Target, a STAS/SEC14 domain-containing protein from Polyangium: MAGPTPGQRRQFGEQVAWTEAPNLFGMRLSGKVDGPSLGELVAYQVSFSAGKDHIFVLCDLSAVTGATIEARRVLQETRHTTAITHVCFGAKFTTRIFAEMVVRAARILGSSQPDMQILFFSTEAEARAYIAHARPPRRARRP

Starting design, an 89-residue minibinder: NREELDKAIDEAAKEFARFLNEYRRRKKDDDDDDDDYTFDDFSDEDKEKLWEILGKILRAAFELFGGGIDNPSSFLLYLIFAMQEADNQ

Co-folded model of the target and the binder:
């Protein structure tokens, strides 16, 4: 299965999302992300992830400039039951350094959650190459 | 109390962004390329300062998300959004 299927691409304000079977959810964030648009986008992501052990979220950050407090509330209040690997591209230098440190700190702070996996690449092609060769995270095995 | 935590996160995110943007401007003037620059490449003094600022952010965010990080993707995206907002202010 390759590429987006017609009719699986949706737009919520300036935000674009799509799916690529079986387990890739794509998004492009643009401008200042508002609460209603993000809420609809996240609902679409949750619907796509239903019944799956893991998904990749391919996230284009090249055009995002910020988010409203209401958008941040959407993220605060959203619960996912599916393991997610975020594969981001186009982020600015400041965001890349910030994210690197947050991931390190979260591991140090004793999170018992599966490894937080967020990866940053310069281009979509690099991000997709990672996804093509990555193994999905697994639930912890019994000894 | 959520508004106080959001404000604390925003203020510290602005401090973090200013530090890195000022750093990048100095490197650009020195003709350095920062495409391969990672956190480990910073001096010990800069690392210490960045950790102090990040500590403020993470302490407030951890409290805001109710202690446990049950949804690490949402936690990280929240902070990325806060960082993007601060970087464009």
């Amino acid at each position: 299965m390759a590429g987006p299927t017609p009719g699986q691409r949706r737009q919520f304000g300036e935000q674009v999302a799509w799916t690529e079977a079986p387990n890739l959810f794509g998004m492009r964030l643009s401008g200042k992300v508002d609460g209603p648009s993000l809420g609809e986008l996240v609902a679409y992501q949750v619907s796509f992830s239903a019944g799956k052990d893991h998904i990749f979220v391919l996230c284009d950050l090249s055009a995002v400039t910020g988010a409203t407090i209401e958008a941040r509330r959407v993220l605060q209040e959203t619960r996912h039951t599916t393991a997610i690997t975020h594969v981001c591209f186009g982020a600015k230098f400041t965001t890349r350094i910030f994210a690197e440190m947050v991931v390190r700190a979260a591991r140090i702070l004793g999170s018992s959650q599966p490894d937080m996996q967020i990866l940053f690449f310069s281009t979509e092609a690099e991000a997709r190459a990672y996804i093509a060769h990555a193994r999905p995270p697994r639930r912890a095995r019994r000894p | 109390n959520r508004e106080e935590l959001d404000k604390a996160i925003d203020e510290a995110a602005k401090e973090f962004a200013r530090f890195l943007n000022e750093y990048r401007r100095r490197k650009k003037d020195d003709d350095d390329d920062d495409d391969d620059y990672t956190f480990d490449d910073f001096s010990d003094e800069d690392k210490e300062k960045l950790w102090e600022i990040l500590g403020k952010i993470l302490r407030a965010a951890f409290e805001l998300f109710g202690g446990g990080i049950d949804n690490p993707s949402s936690f990280l995206l929240y902070l990325i959004f806060a960082m993007q907002e601060a970087d464009n202010q």

The site included a largely hydrophobic helical stretch of the target (F93 to A105), a more polar helix carrying R72, R73 and Q76, the loop from V64 to A67, and nearby strands. The binder met it with three helices and their connecting loops. All structures and outcomes here were computed, and none was measured. Replacements always refer to the binder.

## Candidate 1: D70F/Q84I

Binder loop residue D70 had no steady target contact, while Q84 in helix 3 packed against target V64 and hydrogen-bonded to T95. If tested, D70F/Q84I should come out ahead of the starting design. I84 gave up the hydrogen bond but lay against target V64, T65 and G66, and F70 made no steady contact. Broader nonpolar packing on this loop may have helped, although neither replacement was isolated. Both were carried forward as the running best.

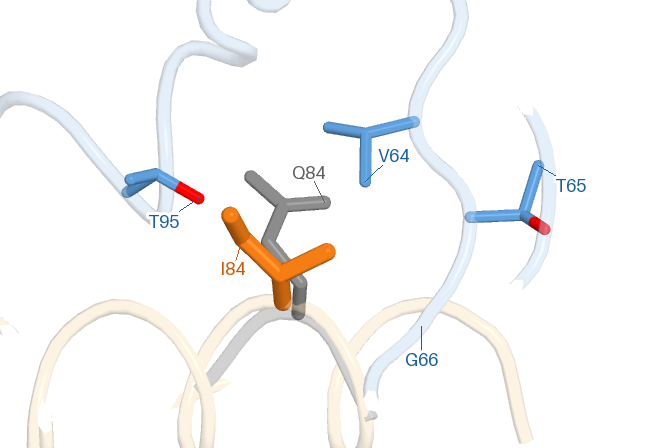
Q84I is shown with target V64, T65, G66 and T95, the old side chain in gray, the new in orange and target residues in blue. Only one of the repeated predictions is pictured each time, with dashes for its possible hydrogen bonds; some don't hold up in repeat predictions, and the text doesn't count them.

## Candidate 2: Y37L/L76G

Binder loop residue Y37 rested on target F93 and made a backbone hydrogen bond to R96; L76 in helix 3 contacted target V102, V103, M116 and I118. Y37L/L76G was classified as affinity-neutral by prediction and was not retained. L37 preserved both interactions, suggesting that they needed no aromatic ring. G76 only grazed target I118, and the contacts did not explain why this loss was tolerated.

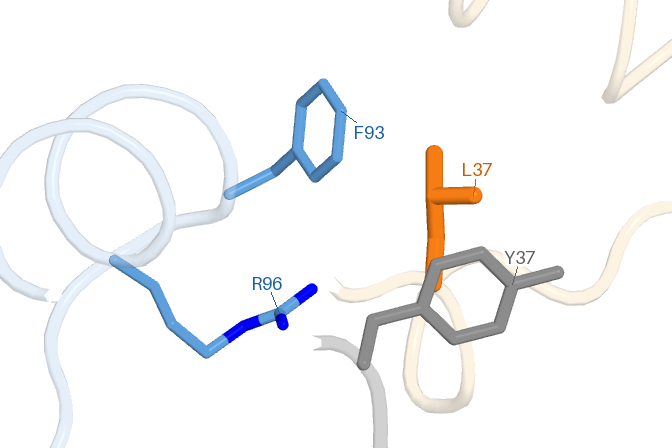
Y37L is shown with target F93 and R96.

## Candidate 3: D6E/W51I/G68R

D6 in binder helix 1 touched target I69 and formed a salt bridge with R73. W51 in helix 2 covered target M101 and A105, and loop residue G68 had no steady contact. The modelled interface after D6E/W51I/G68R was plausibly as stable as before, leaving the running best unchanged. E6 kept the charge and the contacts, I51 barely reached target M101, and R68 found no steady partner. The tryptophan's packing appeared dispensable here.

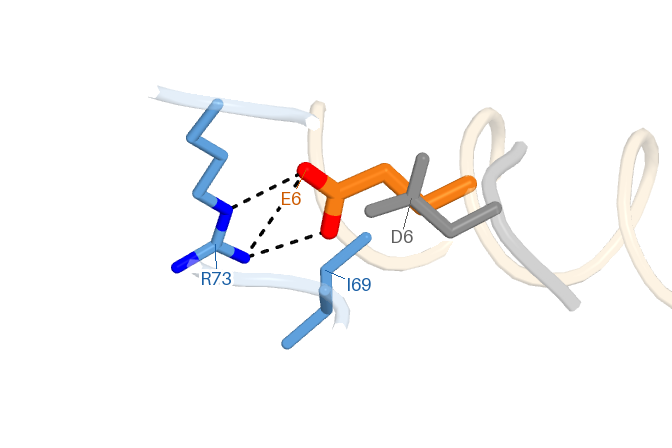
D6E is shown with target I69 and R73.

## Candidate 4: D35Q/F42W/L79E

In the binder's long loop, D35 hydrogen-bonded to target S122 and F42 contacted I97; L79 in helix 3 sat against target F98 and V102. When D35Q/F42W/L79E was introduced, predicted binding declined sharply, and the candidate was discarded. Q35 lost its contact, W42 shifted to target F93, and E79 kept only F98. Backbone hydrogen bonds to target R96 and E100 also disappeared. Placing a carboxylate against a nonpolar surface was probably costly, though the loop changes may have contributed.

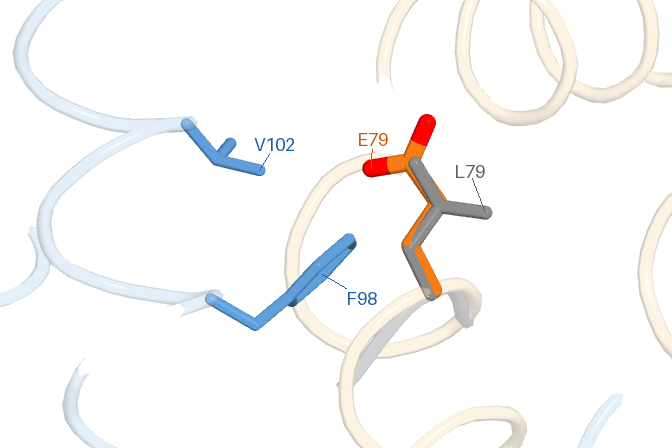
L79E is shown with target F98 and V102.

## Candidate 5: F42R/L79K

Binder F42 and L79 made hydrophobic contacts, the former with target I97 and the latter with F98 and V102. If tested, F42R/L79K should come out far behind the running best, which stayed in place. The complex could not be modelled with confidence, so no new contacts were assigned. Charged side chains were presumably a poor match for this nonpolar face.

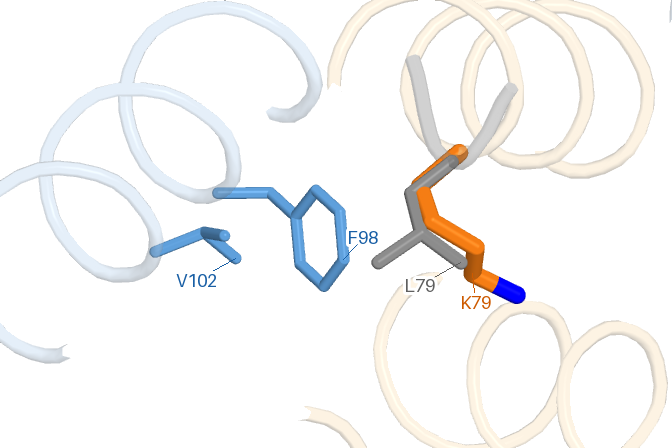
L79K is shown with target F98 and V102.

## Candidate 6: D34E/D40V/M83R

Binder loop residues D34 and D40 made, respectively, a backbone hydrogen bond to target R96 and a salt bridge with R104. M83 in helix 3 lay on target F98. The prediction classified D34E/D40V/M83R as strongly affinity-reducing, and it was dropped. E34 and V40 lost those polar links, while R83 contacted target F98 and hydrogen-bonded to T94. Weaker loop anchoring, a charge beside F98, or both could account for the result.

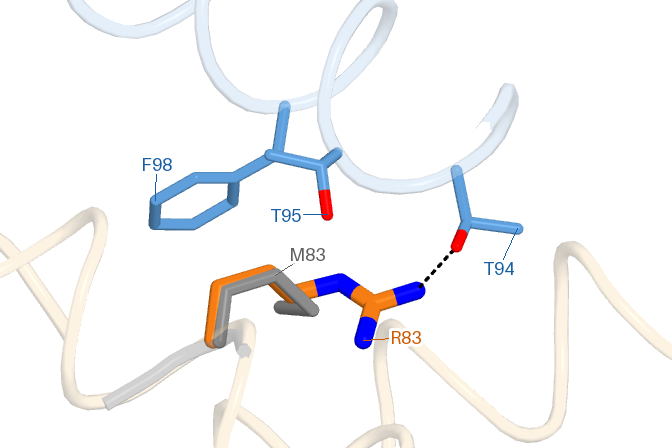
M83R is shown with target T94, T95 and F98.

## Candidate 7: D35E/F39Y/F70V

In the binder loops, D35 bonded to target S122 and F70 had no steady contact. F39 packed on target E100, M101 and R104, with a backbone hydrogen bond to E100. After D35E/F39Y/F70V, the computed interface was plausibly as stable as before, and the running best stood. Y39 reproduced the phenylalanine's contacts, E35 switched to a backbone hydrogen bond with target R96, and V70 remained unengaged. Keeping the ring at 39 probably limited any disturbance.

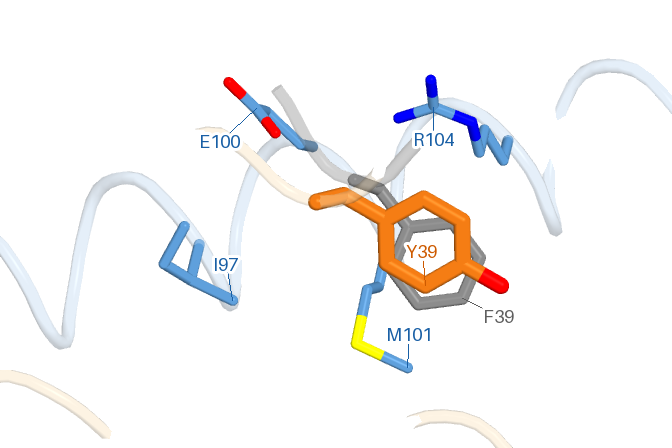
F39Y is shown with target I97, E100, M101 and R104.

## Candidate 8: L54Y/F75H/N88D

L54 in binder helix 2 contacted target F98 and M101. In helix 3, F75 had no steady contact, and N88 hydrogen-bonded to target K92 and the T65 backbone. With L54Y/F75H/N88D, predicted binding declined, and the set was not kept. Y54 additionally reached target V102 and A105, H75 brushed Q76, and D88 touched T65 without either hydrogen bond. The lost bonds or the added polarity at 54 and 75 may have outweighed the extra packing.

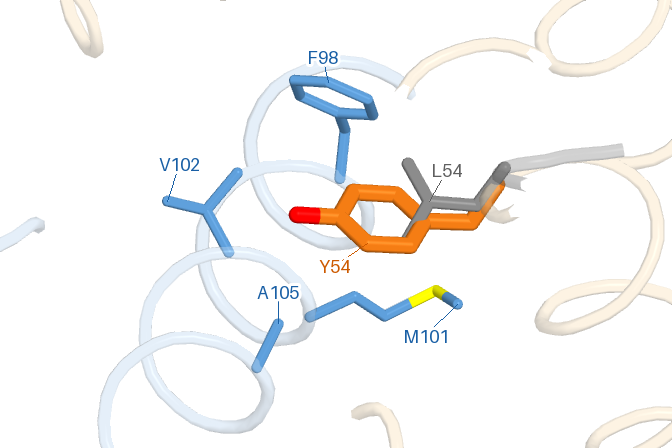
L54Y is shown with target F98, M101, V102 and A105.

## Candidate 9: L54F/F81Y

Binder L54 lay on target F98 and M101, while F81 in helix 3 occupied a pocket lined by target L29, V33, L38, A67, R72 and L75. If tested, L54F/F81Y should come out level with the running best, which it did not displace. F54 extended to target V102 and A105, and Y81 kept all the pocket contacts except V33. Both sites apparently accommodated these rings, without a net benefit.

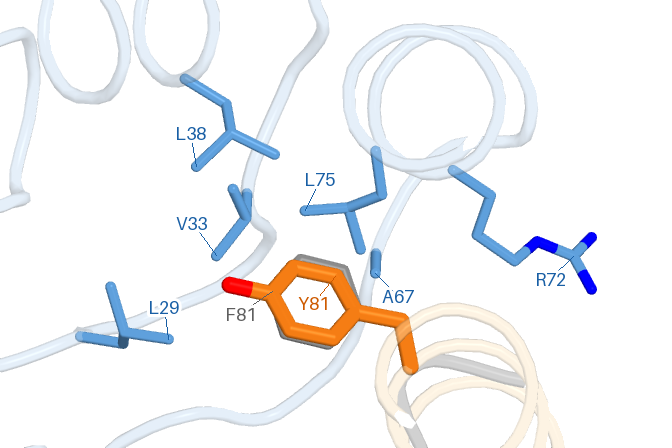
F81Y is shown with target L29, V33, L38, A67, R72 and L75.

## Candidate 10: D10W/E85L

D10 in binder helix 1 formed a salt bridge with target R72. E85 in helix 3 paired with target K32, touched G66 and hydrogen-bonded to the A67 backbone. D10W/E85L was classified as strongly affinity-reducing in the computation and was set aside. W10 made no steady contact, and L85 retained only target G66. Although binder D6 picked up target R72, removing both acids probably spoiled the charge match.

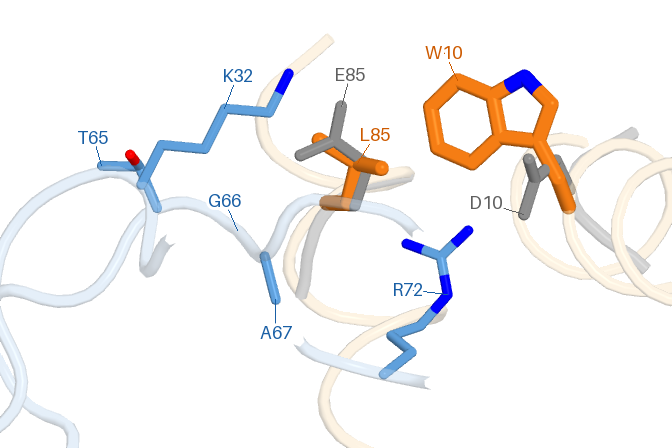
E85L and D10W are shown with target K32, T65, G66, A67 and R72.

## Candidate 11: L20Q/L79R

L20 in binder helix 1 packed against target F93, T94 and I97, and binder L79 against F98 and V102. The predicted interface after L20Q/L79R was plausibly far less stable, so the running best remained. No reliable binding pose emerged. Both replacements put polar groups where leucines had covered the target's hydrophobic helix, a likely but unconfirmed cause.

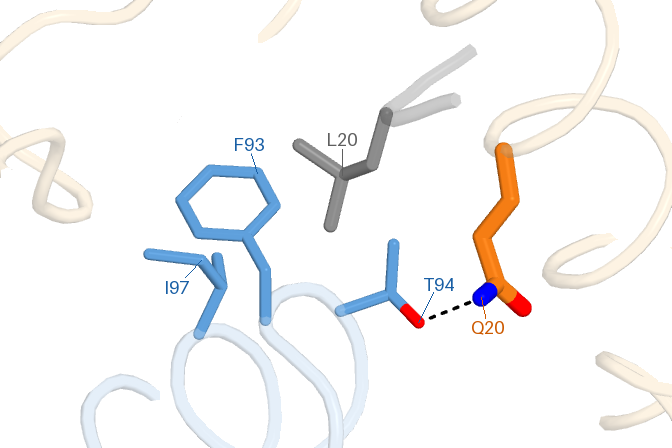
L20Q is shown with target F93, T94 and I97.

## Candidate 12: N21H/N88Q

N21 in binder helix 1 only skimmed target T94, whereas N88 hydrogen-bonded to target K92 and the T65 backbone. When N21H/N88Q was introduced, predicted binding held steady, and neither replacement was adopted. H21 stayed marginal, and Q88 touched target T65 but lost both hydrogen bonds. Those bonds therefore seemed dispensable, making their loss alone an unlikely explanation for candidate 8.

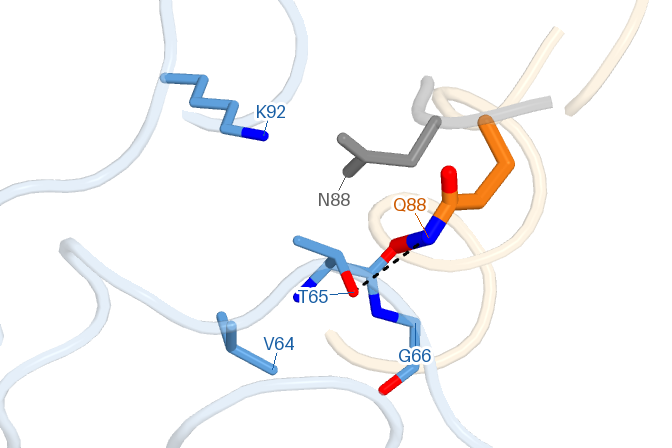
N88Q is shown with target V64, T65, G66 and K92.

## Candidate 13: F81V/E85I

Binder F81 filled the pocket around target L29, L38 and L75, and E85 bonded to target K32 and the A67 backbone. If tested, F81V/E85I should fall far behind the running best; it was not pursued. Both new side chains contacted target F98 instead, with I85 also touching T94. This suggested that helix 3 had shifted after losing its pocket-filling ring and its charge pair.

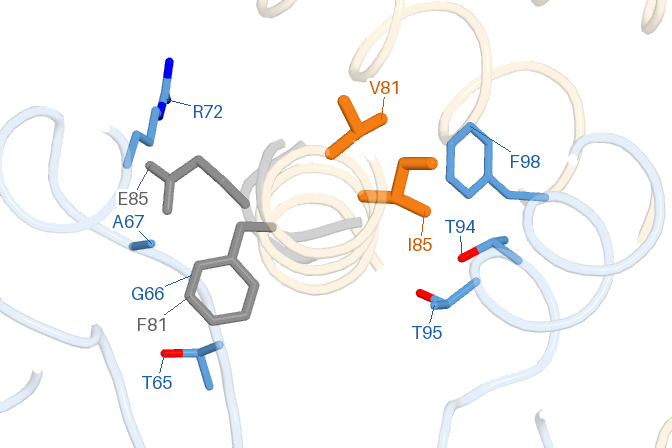
F81V and E85I are shown with target T65, G66, A67, R72, T94, T95 and F98.

## Candidate 14: D10P/F65M

Binder D10 paired with target R72, and F65 in helix 2 rested on target Q76. The predicted class for D10P/F65M was strongly affinity-reducing, and the running best was kept. M65 still touched target Q76, but P10 had no steady contact and binder D6 lost target I69. As in candidate 10, the missing salt bridge was a plausible cause, and proline may also have distorted helix 1.

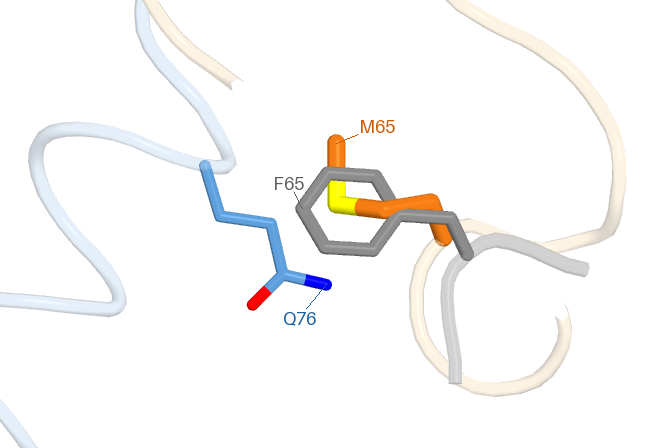
F65M is shown with target Q76.

## Candidate 15: L20F/T38Q/L79A

Binder L20 contacted target F93, T94 and I97, binder loop residue T38 grazed I97 and E100, and binder L79 met F98 and V102. The modelled interface after L20F/T38Q/L79A was plausibly much less stable, and the candidate was dropped. F20 kept the same partners and Q38 remained peripheral, but A79 lost target V102. Together with the charged variants, this suggested that position 79 needed nonpolar bulk, although it was never changed alone.

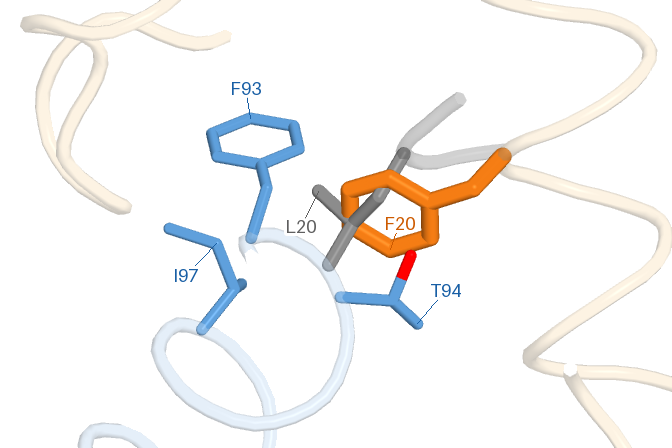
L20F is shown with target F93, T94 and I97.

## Candidate 16: A17V/W51I/F81L

A17 in binder helix 1 lightly touched target T94, binder W51 covered M101 and A105, and binder F81 filled its pocket. On introducing A17V/W51I/F81L, predicted binding declined, leaving the running best in place. V17 had no steady contact, I51 grazed target M101, and L81 retained only A67. Because W51I had been tolerated in candidate 3, the underfilled pocket was the likeliest cause.

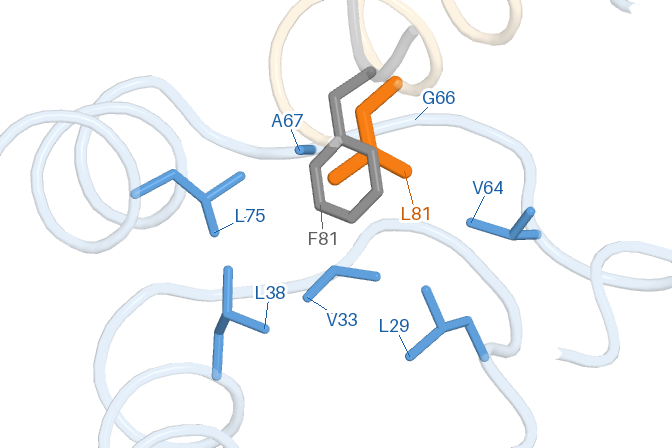
F81L is shown with target L29, V33, L38, V64, G66, A67 and L75.

## Candidate 17: Y37F/G68R/Y78F

Binder Y37 contacted target F93 and, through a backbone hydrogen bond, R96. Binder G68 had no steady partner, and Y78 in helix 3 lay against target R72. If tested, Y37F/G68R/Y78F should come out ahead of the running best, and all three replacements were carried forward. F37 kept its contacts, R68 made no steady ones, and F78 added target L75. Binder D6 also gained a salt bridge with target R72, and binder F70 reached target R79. Removing the hydroxyl at 78 may have eased nonpolar packing, but no replacement was isolated.

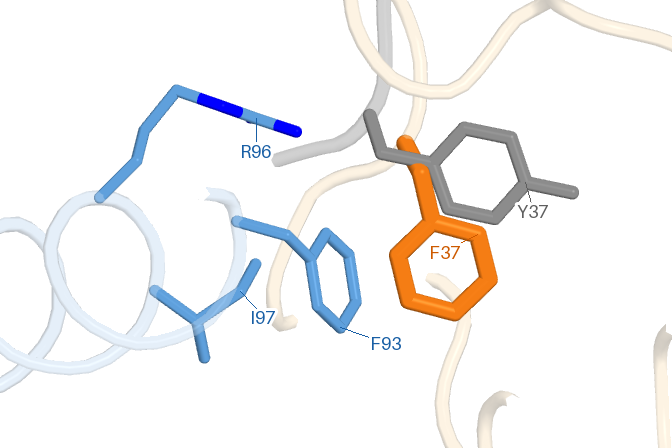
Y37F is shown with target F93, R96 and I97.

## Final design and target preferences

Candidate 17 was the best overall. It carried Y37F/G68R/D70F/Y78F/Q84I, had a confidently modelled interface and was predicted to bind better than the starting design.

Final sequence: NREELDKAIDEAAKEFARFLNEYRRRKKDDDDDDDDFTFDDFSDEDKEKLWEILGKILRAAFELFGGRIFNPSSFLLFLIFAMIEADNQ

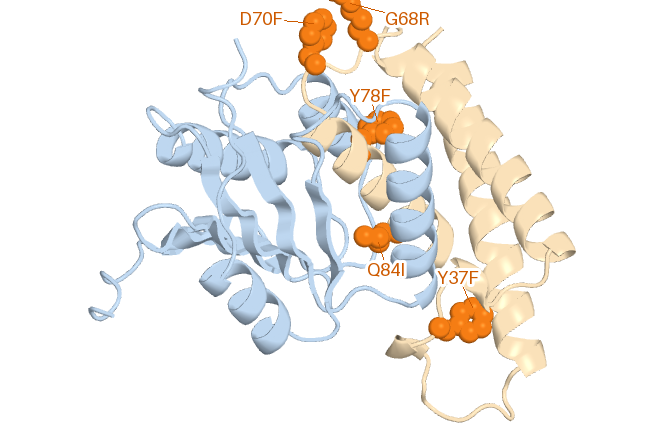
The whole final complex is shown, with the target in pale blue, the binder in pale orange and side chains differing from the start as orange spheres.

The predictions favored a hydrophobic center flanked by matched charges, though every inference came from combined replacements. Binder helix 3 appeared central, with leucine at 79 against target F98 and V102, and an aromatic ring at 81 in the pocket around target L29, L38 and L75. Isoleucine at 84 and phenylalanine at 78 accompanied the gains. Acids at binder positions 6, 10, 40 and 85 complemented target R73, R72, R104 and K32, while hydrophobic residues at 20, 42 and 83 covered target F93, I97 and F98. Positions 37, 51, 54, 76 and 88 tolerated some variation.

The predictions argued against charges on the target's hydrophobic helix, alanine at binder position 79, smaller aliphatic residues at 81, removal of the acids at 10 and 85, and proline within helix 1.